Mutating a nanobody against a PepSY domain-containing protein

The target, a PepSY domain-containing protein from Alphaproteobacteria, has this sequence: MRRALPLSAALALSLALPALADVAPPADALPLSEILAQVEASGDVAYFEEVEWDDDGYWEVEYRRADGAKVELKLDPVTGETRR

The starting nanobody, numbered sequentially along its chain, is: QVQLVESGGGLVQAGGSLRLSCAASGNIGTILRFGWYRQTPGSQRELVATILYEDNTDAGNTNYVDSVKGRFTISGDNAKNTVYLQMSSLKPEDTAVYYCNLLLYRGGPGRFRTYWGQGTQVTVSS

The predicted pose of the binder on its target:
């Protein structure tokens, strides 16, 4: 398990941990609840099926629309916007 | 393992009231979002009411389908791992199987999964 060294001085970011699951979102990220609220406001969300922080630095969000269609999003943690 | 059990359904006359409960068993994590959904044969499950909680608070944003606004109230009791739907002024078109849905924390800094109950029948006679 990789230790959290004082890399904050180098701004190495806690997200620099390769191959580790469950790396925390950055300090300037929006709360997850706010990101999901933005998704609900902009989409036809019936329910979220899965929400997962990916150690490549984004939220992976799966939701179902009212018509049953599955939507998968990769969302920037700082802005809540869809990544390409 | 997480299991959700709905209760409180039944047969009621139009204008009546019912209170649905959904109790979660097992080692559940933090509830981020929950809701009540309903379904009639041949249709997709319809959102009835939801709460999305703000991080680190008991405050949440509620959403209701227009047809139940003013008649249904969603609520939760995290100490009891239970969520509720208070239904009043029931109409025949509210007849359906009602399901609860919980989005639960499952580990790490951010992993959440959804869970469904088995459903409870609500029948509103005219």
């Amino acid at each position: 398990m990789r230790r959290a060294l004082p890399l904050s001085a180098a701004l190495a970011l806690s997200l620099a941990l390769p191959a580790l699951a469950d790396v925390a979102p950055p300090a300037d990220a929006l709360p997850l609840s706010e990101i999901l609220a933005q998704v609900e406001a902009s989409g036809d969300v019936a329910y979220f099926e899965e929400v997962e922080w990916d150690d490549d630095g984004y939220w992976e969000v799966e939701y179902r629309r009212a018509d049953g269609a599955k939507v998968e999003l990769k969302l920037d943690p700082v802005t809540g916007e869809t990544r390409r | 393992q997480v299991q959700l059990v709905e209760s409180g359904g039944g047969l009621v006359q139009a204008g009546g009231s019912l209170r649905l409960s959904c109790a979660a068993s097992g080692n559940i994590g933090t509830i981020l979002r929950f809701g009540w959904y309903r379904q009639t044969p041949g249709s997709q499950r319809e959102l009835v009411a939801t709460i999305l909680y703000e991080d680190n608070t008991d405050a949440g944003n509620t959403n209701y389908v227009d047809s139940v606004k003013g008649r249904f109230t969603i609520s939760g009791d995290n100490a009891k791992n239970t969520v509720y739907l208070q239904m009043s002024s029931l109409k025949p078109e509210d007849t359906a199987v009602y399901y609860c849905n919980l989005l639960l924390y499952r580990g790490g800094p951010g992993r959440f999964r959804t869970y469904w109950g088995q459903g409870t029948q609500v029948t509103v006679s005219s």

All structures and binding changes here are computed predictions for each variant, not measurements.

Round 1 combines Tyr53Leu and Asp55Arg in CDR2 with Leu103Phe in CDR3. In the starting template, Tyr53 grazes target Ser33, and Leu103 rests on target Phe48. Asp55 lies against target Pro31 and hydrogen bonds to target Ser33 and the backbone of target Leu32. With these mutations in place, predicted binding falls sharply. No reliable pose emerges. Arginine may be too long to replace aspartate's close hydrogen bonds, but any of the three changes could be responsible.

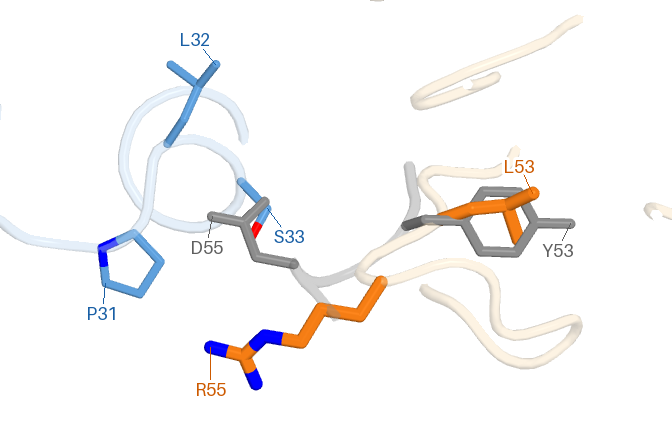
Asp55Arg and Tyr53Leu, overlaid on the template's pose near target Pro31, Leu32 and Ser33, with old side chains gray, new ones orange and target residues blue. Throughout, dashed lines are the polar contacts of just the one model drawn; the text counts only contacts that most of the models share.

Round 2 tries Asp55Ser, Leu103Val and Gly108Asn. The first two revisit the contacts with target Pro31 to Ser33 and with Phe48, while Gly108 in CDR3 has no stable partner. Under these mutations, the expected affinity moves far downward. Again the nanobody cannot be placed with confidence. Serine and valine may be too short to maintain the old contacts, though neither is tested alone.

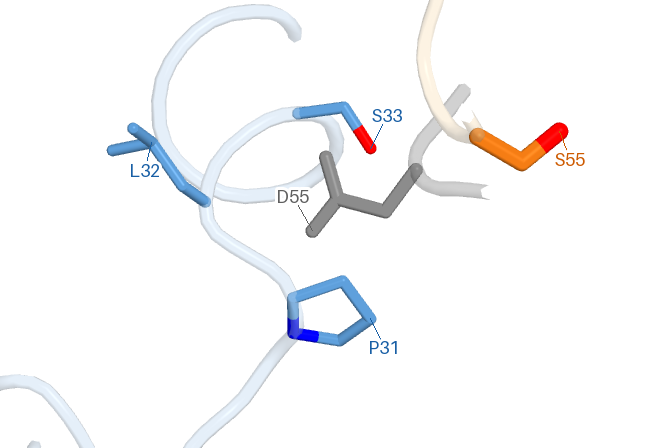
Asp55Ser, overlaid on the template's pose beside target Pro31, Leu32 and Ser33.

Round 3 evaluates Glu54Arg, at a CDR2 residue that only brushes target Ser33. This variant is predicted to bind more strongly than the template, and it takes over that role. Arg54 touches Ser33 just as lightly, and binder Pro109 loses its contact with target Asp22, so the contacts do not explain the gain. Replacing a negative charge with a positive one may suit a target so rich in acidic residues.

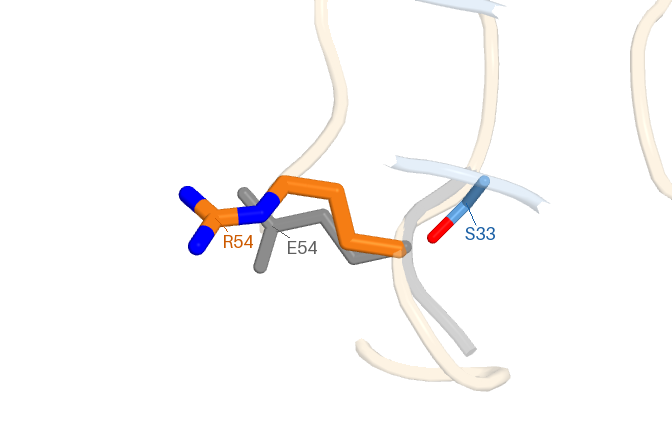
Glu54Arg beside target Ser33.

Round 4 introduces Leu32Ile, Asp58Ser and Gly110Thr. Binder Leu32, in CDR1, nestles against the target's helical Leu32 and Leu36. Asp58 in CDR2 makes no lasting contact, and Gly110 in CDR3 forms a backbone hydrogen bond with the backbone of target Trp53. The combination greatly hurts modelled binding. Without a dependable pose, the loss cannot be traced to a particular contact.

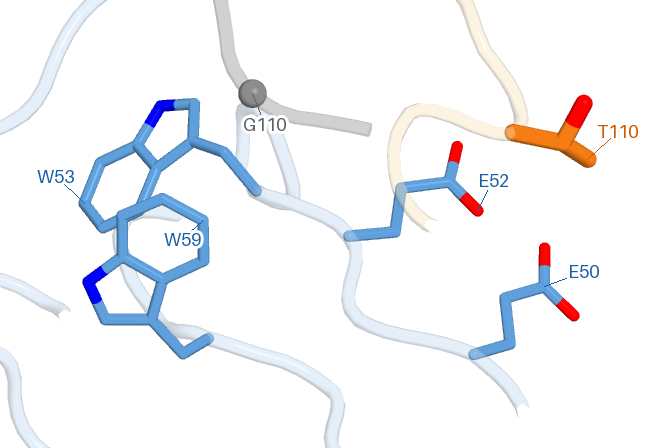
Gly110Thr, overlaid on the template's pose among target Glu50, Glu52, Trp53 and Trp59.

Round 5 takes Gly110Thr alone, adding a branched side chain where the binder's backbone pairs with target Trp53. The result is poorer predicted binding. Thr110 keeps the hydrogen bond and leans on Trp53, but binder Pro109 loses that tryptophan and binder Arg113 no longer lies against target Glu50. The threonine seems to gain its contact at the expense of the surrounding loop's fit.

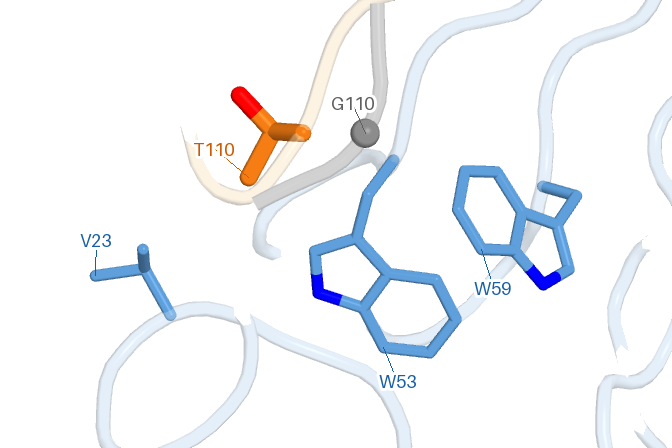
Gly110Thr with target Val23, Trp53 and Trp59.

Round 6 makes Asp55Asn. In the current template, Asp55 retains only its packing against target Pro31. The mutation pushes computed binding downward. Asn55 has no persistent contact with the target. Since the two side chains are similar in size, the carboxylate may help position CDR2. Removing negative charge is evidently not a general recipe here.

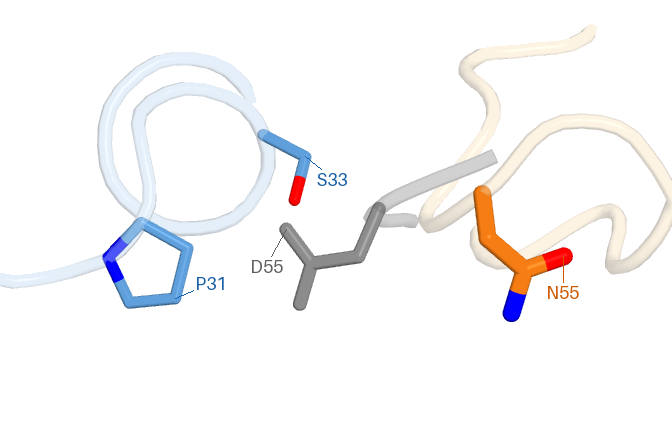
Asp55Asn near target Pro31 and Ser33.

Round 7 tests Thr114Pro in CDR3. Thr114 lies along a target strand, touching Tyr47 and Glu49, hydrogen bonding to the backbone of Phe48 and pairing backbone to backbone with Glu49. With proline in place, predicted binding falls steeply. The pose shifts, and Pro114 keeps only the packing on Glu49. Binder Pro109 leaves target Trp53, and binder Arg113 loses both its packing and its salt bridge with target Glu50. Proline has neither a hydroxyl nor a backbone NH, and in this template the lost hydrogen bonds apparently go uncompensated.

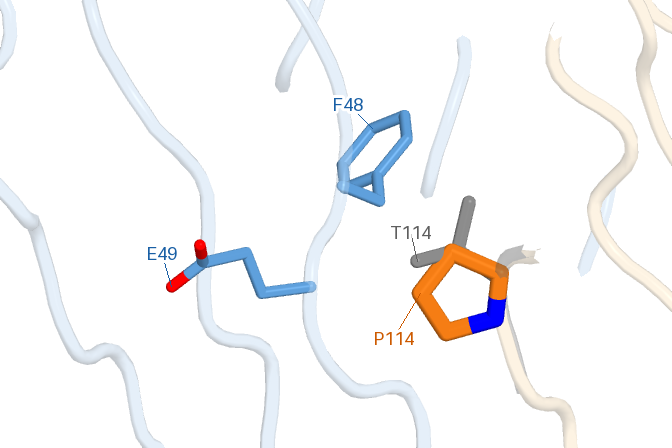
Thr114Pro at target Phe48 and Glu49, with the old binder overlaid on the new pose.

Round 8 makes Arg111Lys, at a CDR3 residue in light contact with target Val51 and Glu52. Under this mutation, the modelled affinity moves downward. Lys111 settles against Glu52, but the pose shifts and binder Pro109 parts from target Trp53. The charge is unchanged, so arginine's broad guanidinium group may matter for seating the loop.

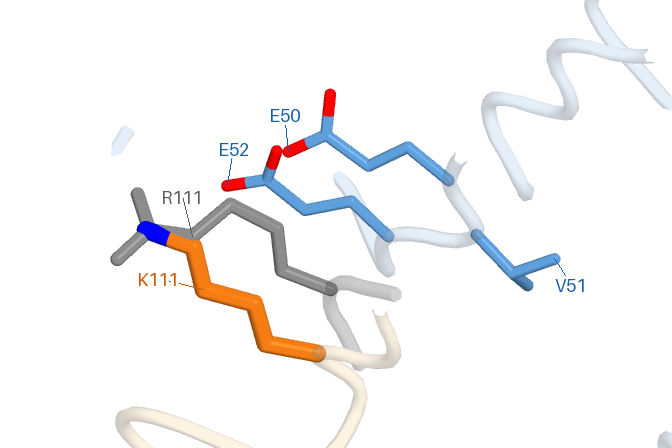
Arg111Lys alongside target Glu50, Val51 and Glu52.

Round 9 evaluates Leu32Ile, Tyr53Phe and Gly110Thr. The original residues meet the target's two helical leucines, the edge of its Ser33 and the backbone of its Trp53, respectively. This variant is expected to bind far more weakly than the template. Ile32 holds target Leu32 but loses Leu36, while Phe53 still skims Ser33. Thr110 keeps its hydrogen bond and touches target Asp22 and Trp53. Binder Phe112 gains target Trp59, but binder Pro109 loses Trp53. The drop exceeds that of Gly110Thr alone, perhaps because the grip on the helix also loosens.

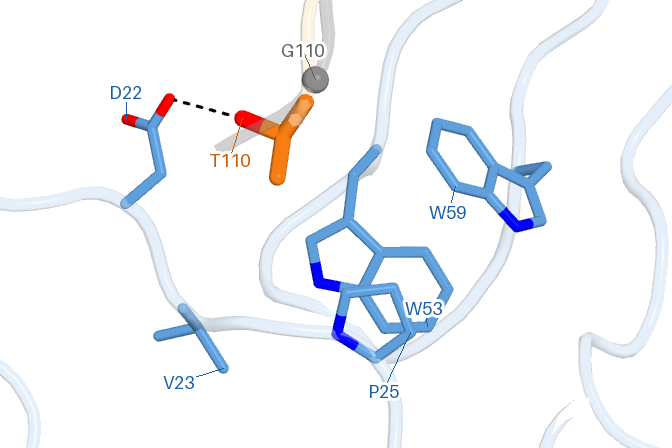
Gly110Thr among target Asp22, Val23, Pro25, Trp53 and Trp59.

Round 10 joins Leu32Ile to Pro109Ser and Gly110Thr. Binder Leu32 sits on the target helix, while Pro109 and Gly110 engage target Trp53 through packing and a backbone hydrogen bond. These changes hurt predicted binding severely. No trustworthy pose is found. Replacing a rigid proline and a flexible glycine together could reshape the CDR3 turn, although the CDR1 mutation may also contribute.

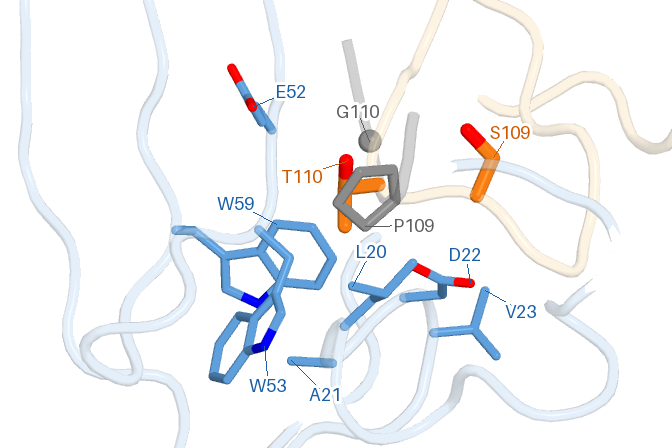
Gly110Thr and Pro109Ser near target Asp22, Val23, Glu52, Trp53 and Trp59.

Round 11 combines Tyr53Phe, Gly110Thr and Thr114Pro. Tyr53 is marginal to target Ser33, whereas Gly110 and Thr114 hydrogen bond to the target strand at Trp53 and at Phe48 and Glu49. The outcome is much poorer computed binding. Phe53 remains marginal, and Thr110 keeps its bond while touching target Trp53 and Trp59. Pro114 merely rests on Glu49, and binder Pro109 loses Trp53. Both CDR3 mutations are unfavorable alone in this template, which probably accounts for the result.

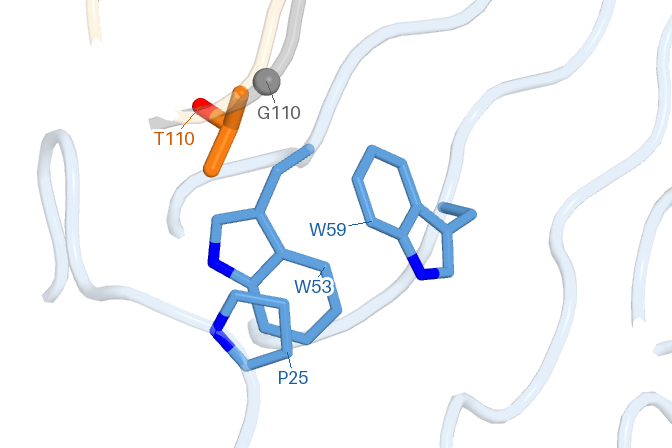
Gly110Thr with target Pro25, Trp53 and Trp59.

Round 12 tries Pro109Ser, Gly110Thr and Thr114Asp, replacing the two residues on target Trp53 and the one bonded to target Phe48 and Glu49. Together they push expected binding far downward. The pose is too uncertain to interpret. An aspartate near target Glu49 could be repelled, but the altered turn is an equally plausible cause.

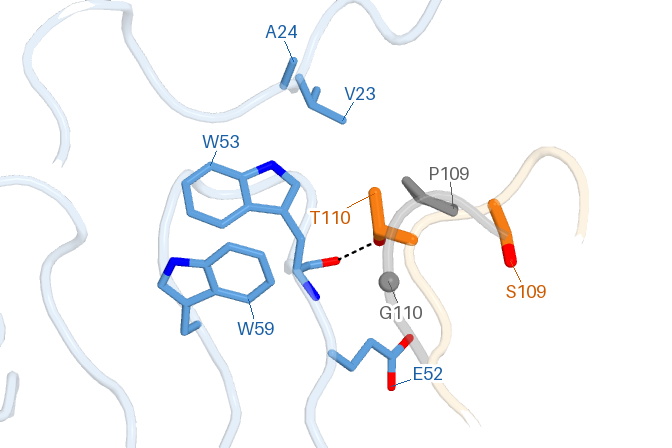
Gly110Thr and Pro109Ser near target Val23, Ala24, Glu52, Trp53 and Trp59.

Round 13 introduces Leu32Ile, Arg33Ser and Leu52Ile. Binder Leu32 covers target Leu32 and Leu36, and Leu52 in CDR2 covers target Leu36, Ala37 and Glu40. Arg33 in CDR1 forms a salt bridge with target Glu40 and lies against target Phe48. With these mutations in place, predicted binding falls sharply. No credible pose remains. Serine cannot form the salt bridge, and both isoleucines change the shape presented to the helix, but their shares of the loss are unknown.

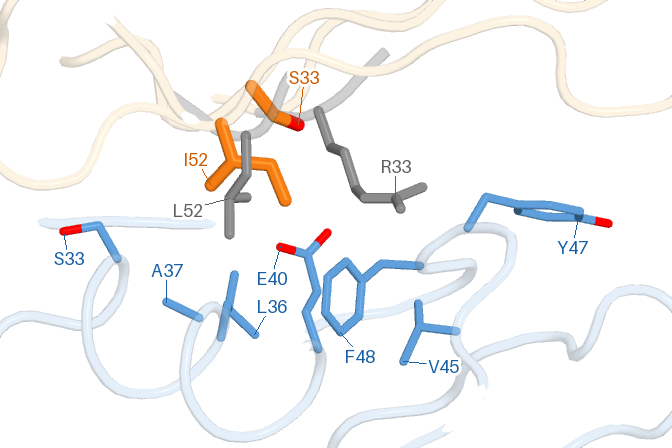
Leu52Ile and Arg33Ser facing target Ser33, Leu36, Ala37, Glu40 and Phe48.

Round 14 makes Thr30Arg, Phe34Met and Thr114Pro. Thr30 and Phe34 in CDR1 have no regular contact with the target, while Thr114 touches target Tyr47 and hydrogen bonds to Phe48 and Glu49. Under these mutations, the modelled affinity moves upward, and the variant becomes the template. Arg30 and Met34 also stay clear of the target, and Pro114 again only packs on Glu49. This time, however, binder Arg113 keeps target Glu50 and adds a salt bridge to target Glu52. The contrast with round 7 shows that the CDR1 pair changes the outcome, perhaps through added positive charge or altered internal packing. It does not show which of the pair matters, or whether the proline itself helps.

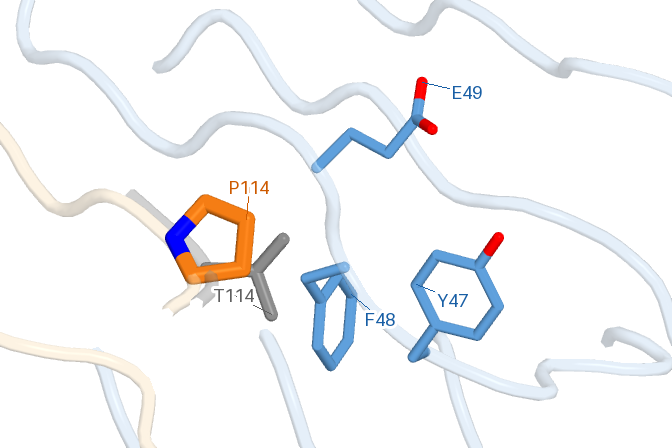
Thr114Pro beside target Tyr47, Phe48 and Glu49.

Round 15 evaluates Arg54Asn, Leu103Phe and Pro109Ser, at residues that graze target Ser33, rest on target Phe48 and lie against target Trp53, respectively. This variant is predicted to bind much more weakly than the template. Asn54 meets target Pro31, and Phe103 spreads over target Phe48, Glu50 and Val51. Ser109 keeps Trp53 and hydrogen bonds to the backbone of target Val23. Binder Arg111 gains a salt bridge to target Glu52, and binder Phe112 reaches target Trp59. Yet binder Leu32 loses target Leu36, and framework residues Tyr37 and Leu47 no longer pack on target Ala46. The new contacts apparently cannot repay these losses and the removal of a positive charge.

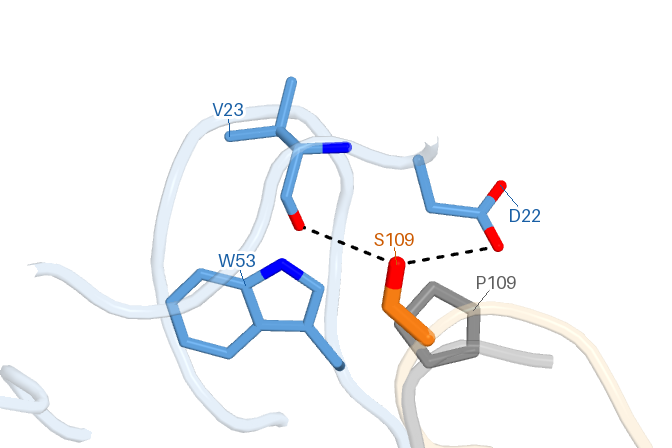
Pro109Ser with target Asp22, Val23 and Trp53.

Round 16 combines Leu32Ile, Arg106Gln and Gly110Thr. Binder Leu32 and Gly110 hold the target's helical leucines and its Trp53 backbone, while Arg106 in CDR3 has no consistent partner. The changes badly hurt computed binding. No pose is well supported. Losing a positive charge may add to the cost of the two contact mutations, but this round cannot separate them.

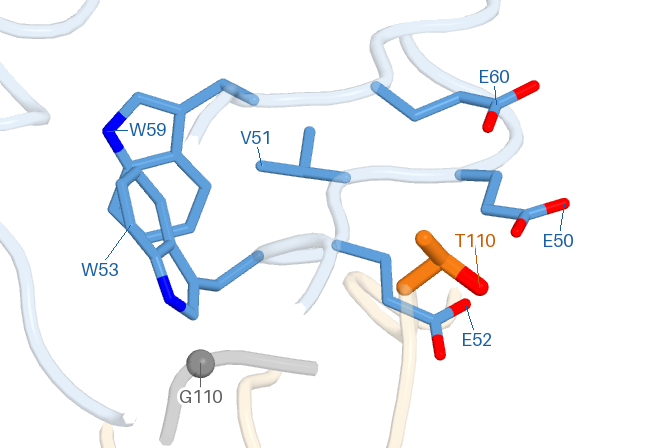
Gly110Thr, overlaid on the template's pose near target Glu50, Val51, Glu52, Trp53 and Trp59.

Round 17 isolates Leu32Ile, at the residue packed against target Leu32 and Leu36. The result is far poorer predicted binding. This change alone leaves the complex without a convincing pose. Isoleucine is about as hydrophobic as leucine but branches closer to the backbone, so the site appears to select for shape.

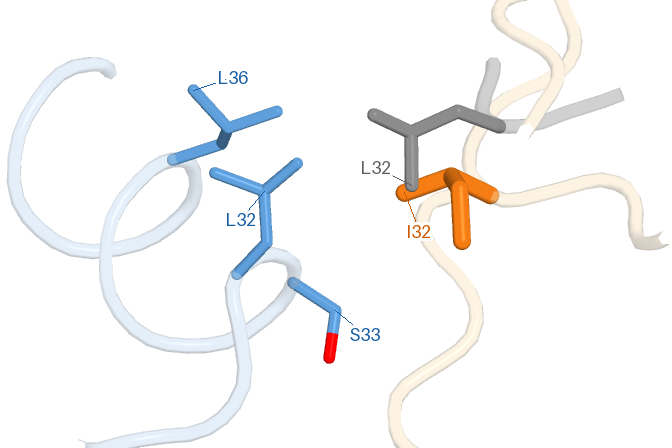
Leu32Ile facing target Leu32, Ser33 and Leu36.

Round 18 brings together Leu32Ile, Tyr105Arg and Gly110Thr. Tyr105 in CDR3 makes no sustained contact, and the other two residues again meet the target helix and Trp53. The mutations push expected binding downward, though less than Leu32Ile does alone. Ile32 touches target Leu32 and Ser33 but misses Leu36. Thr110 keeps its hydrogen bond and meets target Trp53 and Trp59, while binder Pro109 loses Trp53. The salt bridge to target Glu52 passes from binder Arg113 to Arg111, and Arg113 no longer packs on target Glu50. Arg105 stays off the target, so if it softens the loss, it may do so through charge.

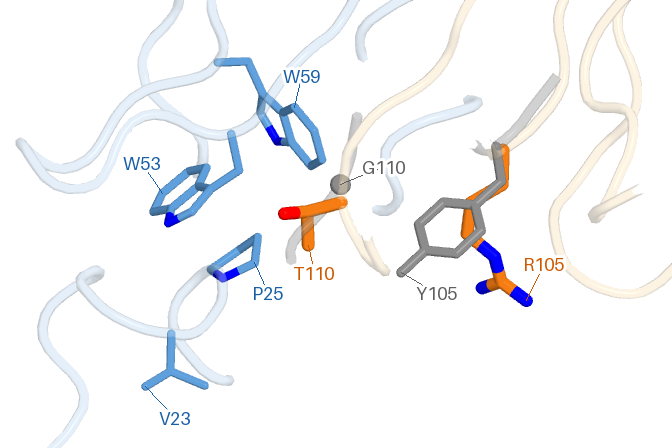
Gly110Thr and Tyr105Arg, shown with target Val23, Pro25, Trp53 and Trp59.

The best design overall is the round 14 template, carrying Thr30Arg, Phe34Met, Glu54Arg and Thr114Pro. It has a confidently modelled interface and is predicted to bind far better than the starting nanobody. Its sequence is: QVQLVESGGGLVQAGGSLRLSCAASGNIGRILRMGWYRQTPGSQRELVATILYRDNTDAGNTNYVDSVKGRFTISGDNAKNTVYLQMSSLKPEDTAVYYCNLLLYRGGPGRFRPYWGQGTQVTVSS

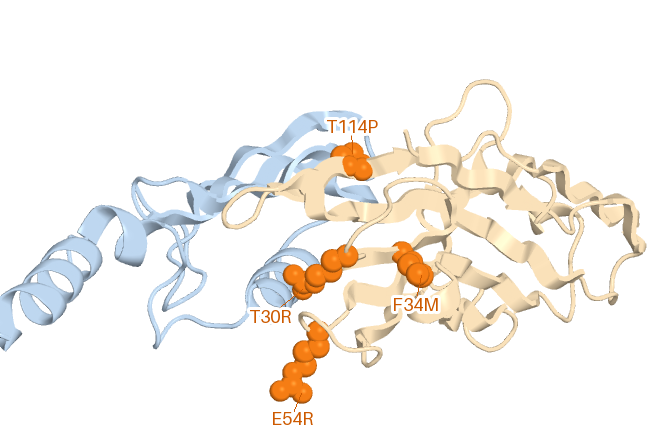
The final complex, with the target pale blue, the binder pale orange and the side chains that differ from the start as orange spheres.

The predictions favor a binder that grips a helix and a neighboring strand of this target together. On the helix, target Leu32, Leu36 and Ala37 take well-fitted hydrophobic side chains from binder Leu32, Leu52 and Phe112, and target Glu40 pairs with binder Arg33. On the strand, target Ala46 and Tyr47 meet framework residues Tyr37, Leu47 and Trp116, while target Phe48 is covered by binder Arg33 and Leu103. CDR3 continues along that strand, with Pro109 against target Trp53 and backbone hydrogen bonds from Gly110 and Phe112 to target Trp53 and Val51. Binder Arg111 and Arg113 suit the acidic stretch at target Glu50 and Glu52.

Added positive charge at the margins accompanies both predicted gains, although only Glu54Arg is tested alone. The predictions disfavor even conservative swaps such as Leu32Ile, Asp55Asn and Arg111Lys, as well as threonine in place of Gly110, and they accept Pro114 only alongside the CDR1 mutations at positions 30 and 34. Above all, they disfavor new contacts that come at the cost of the existing fit against target Leu36 and Trp53.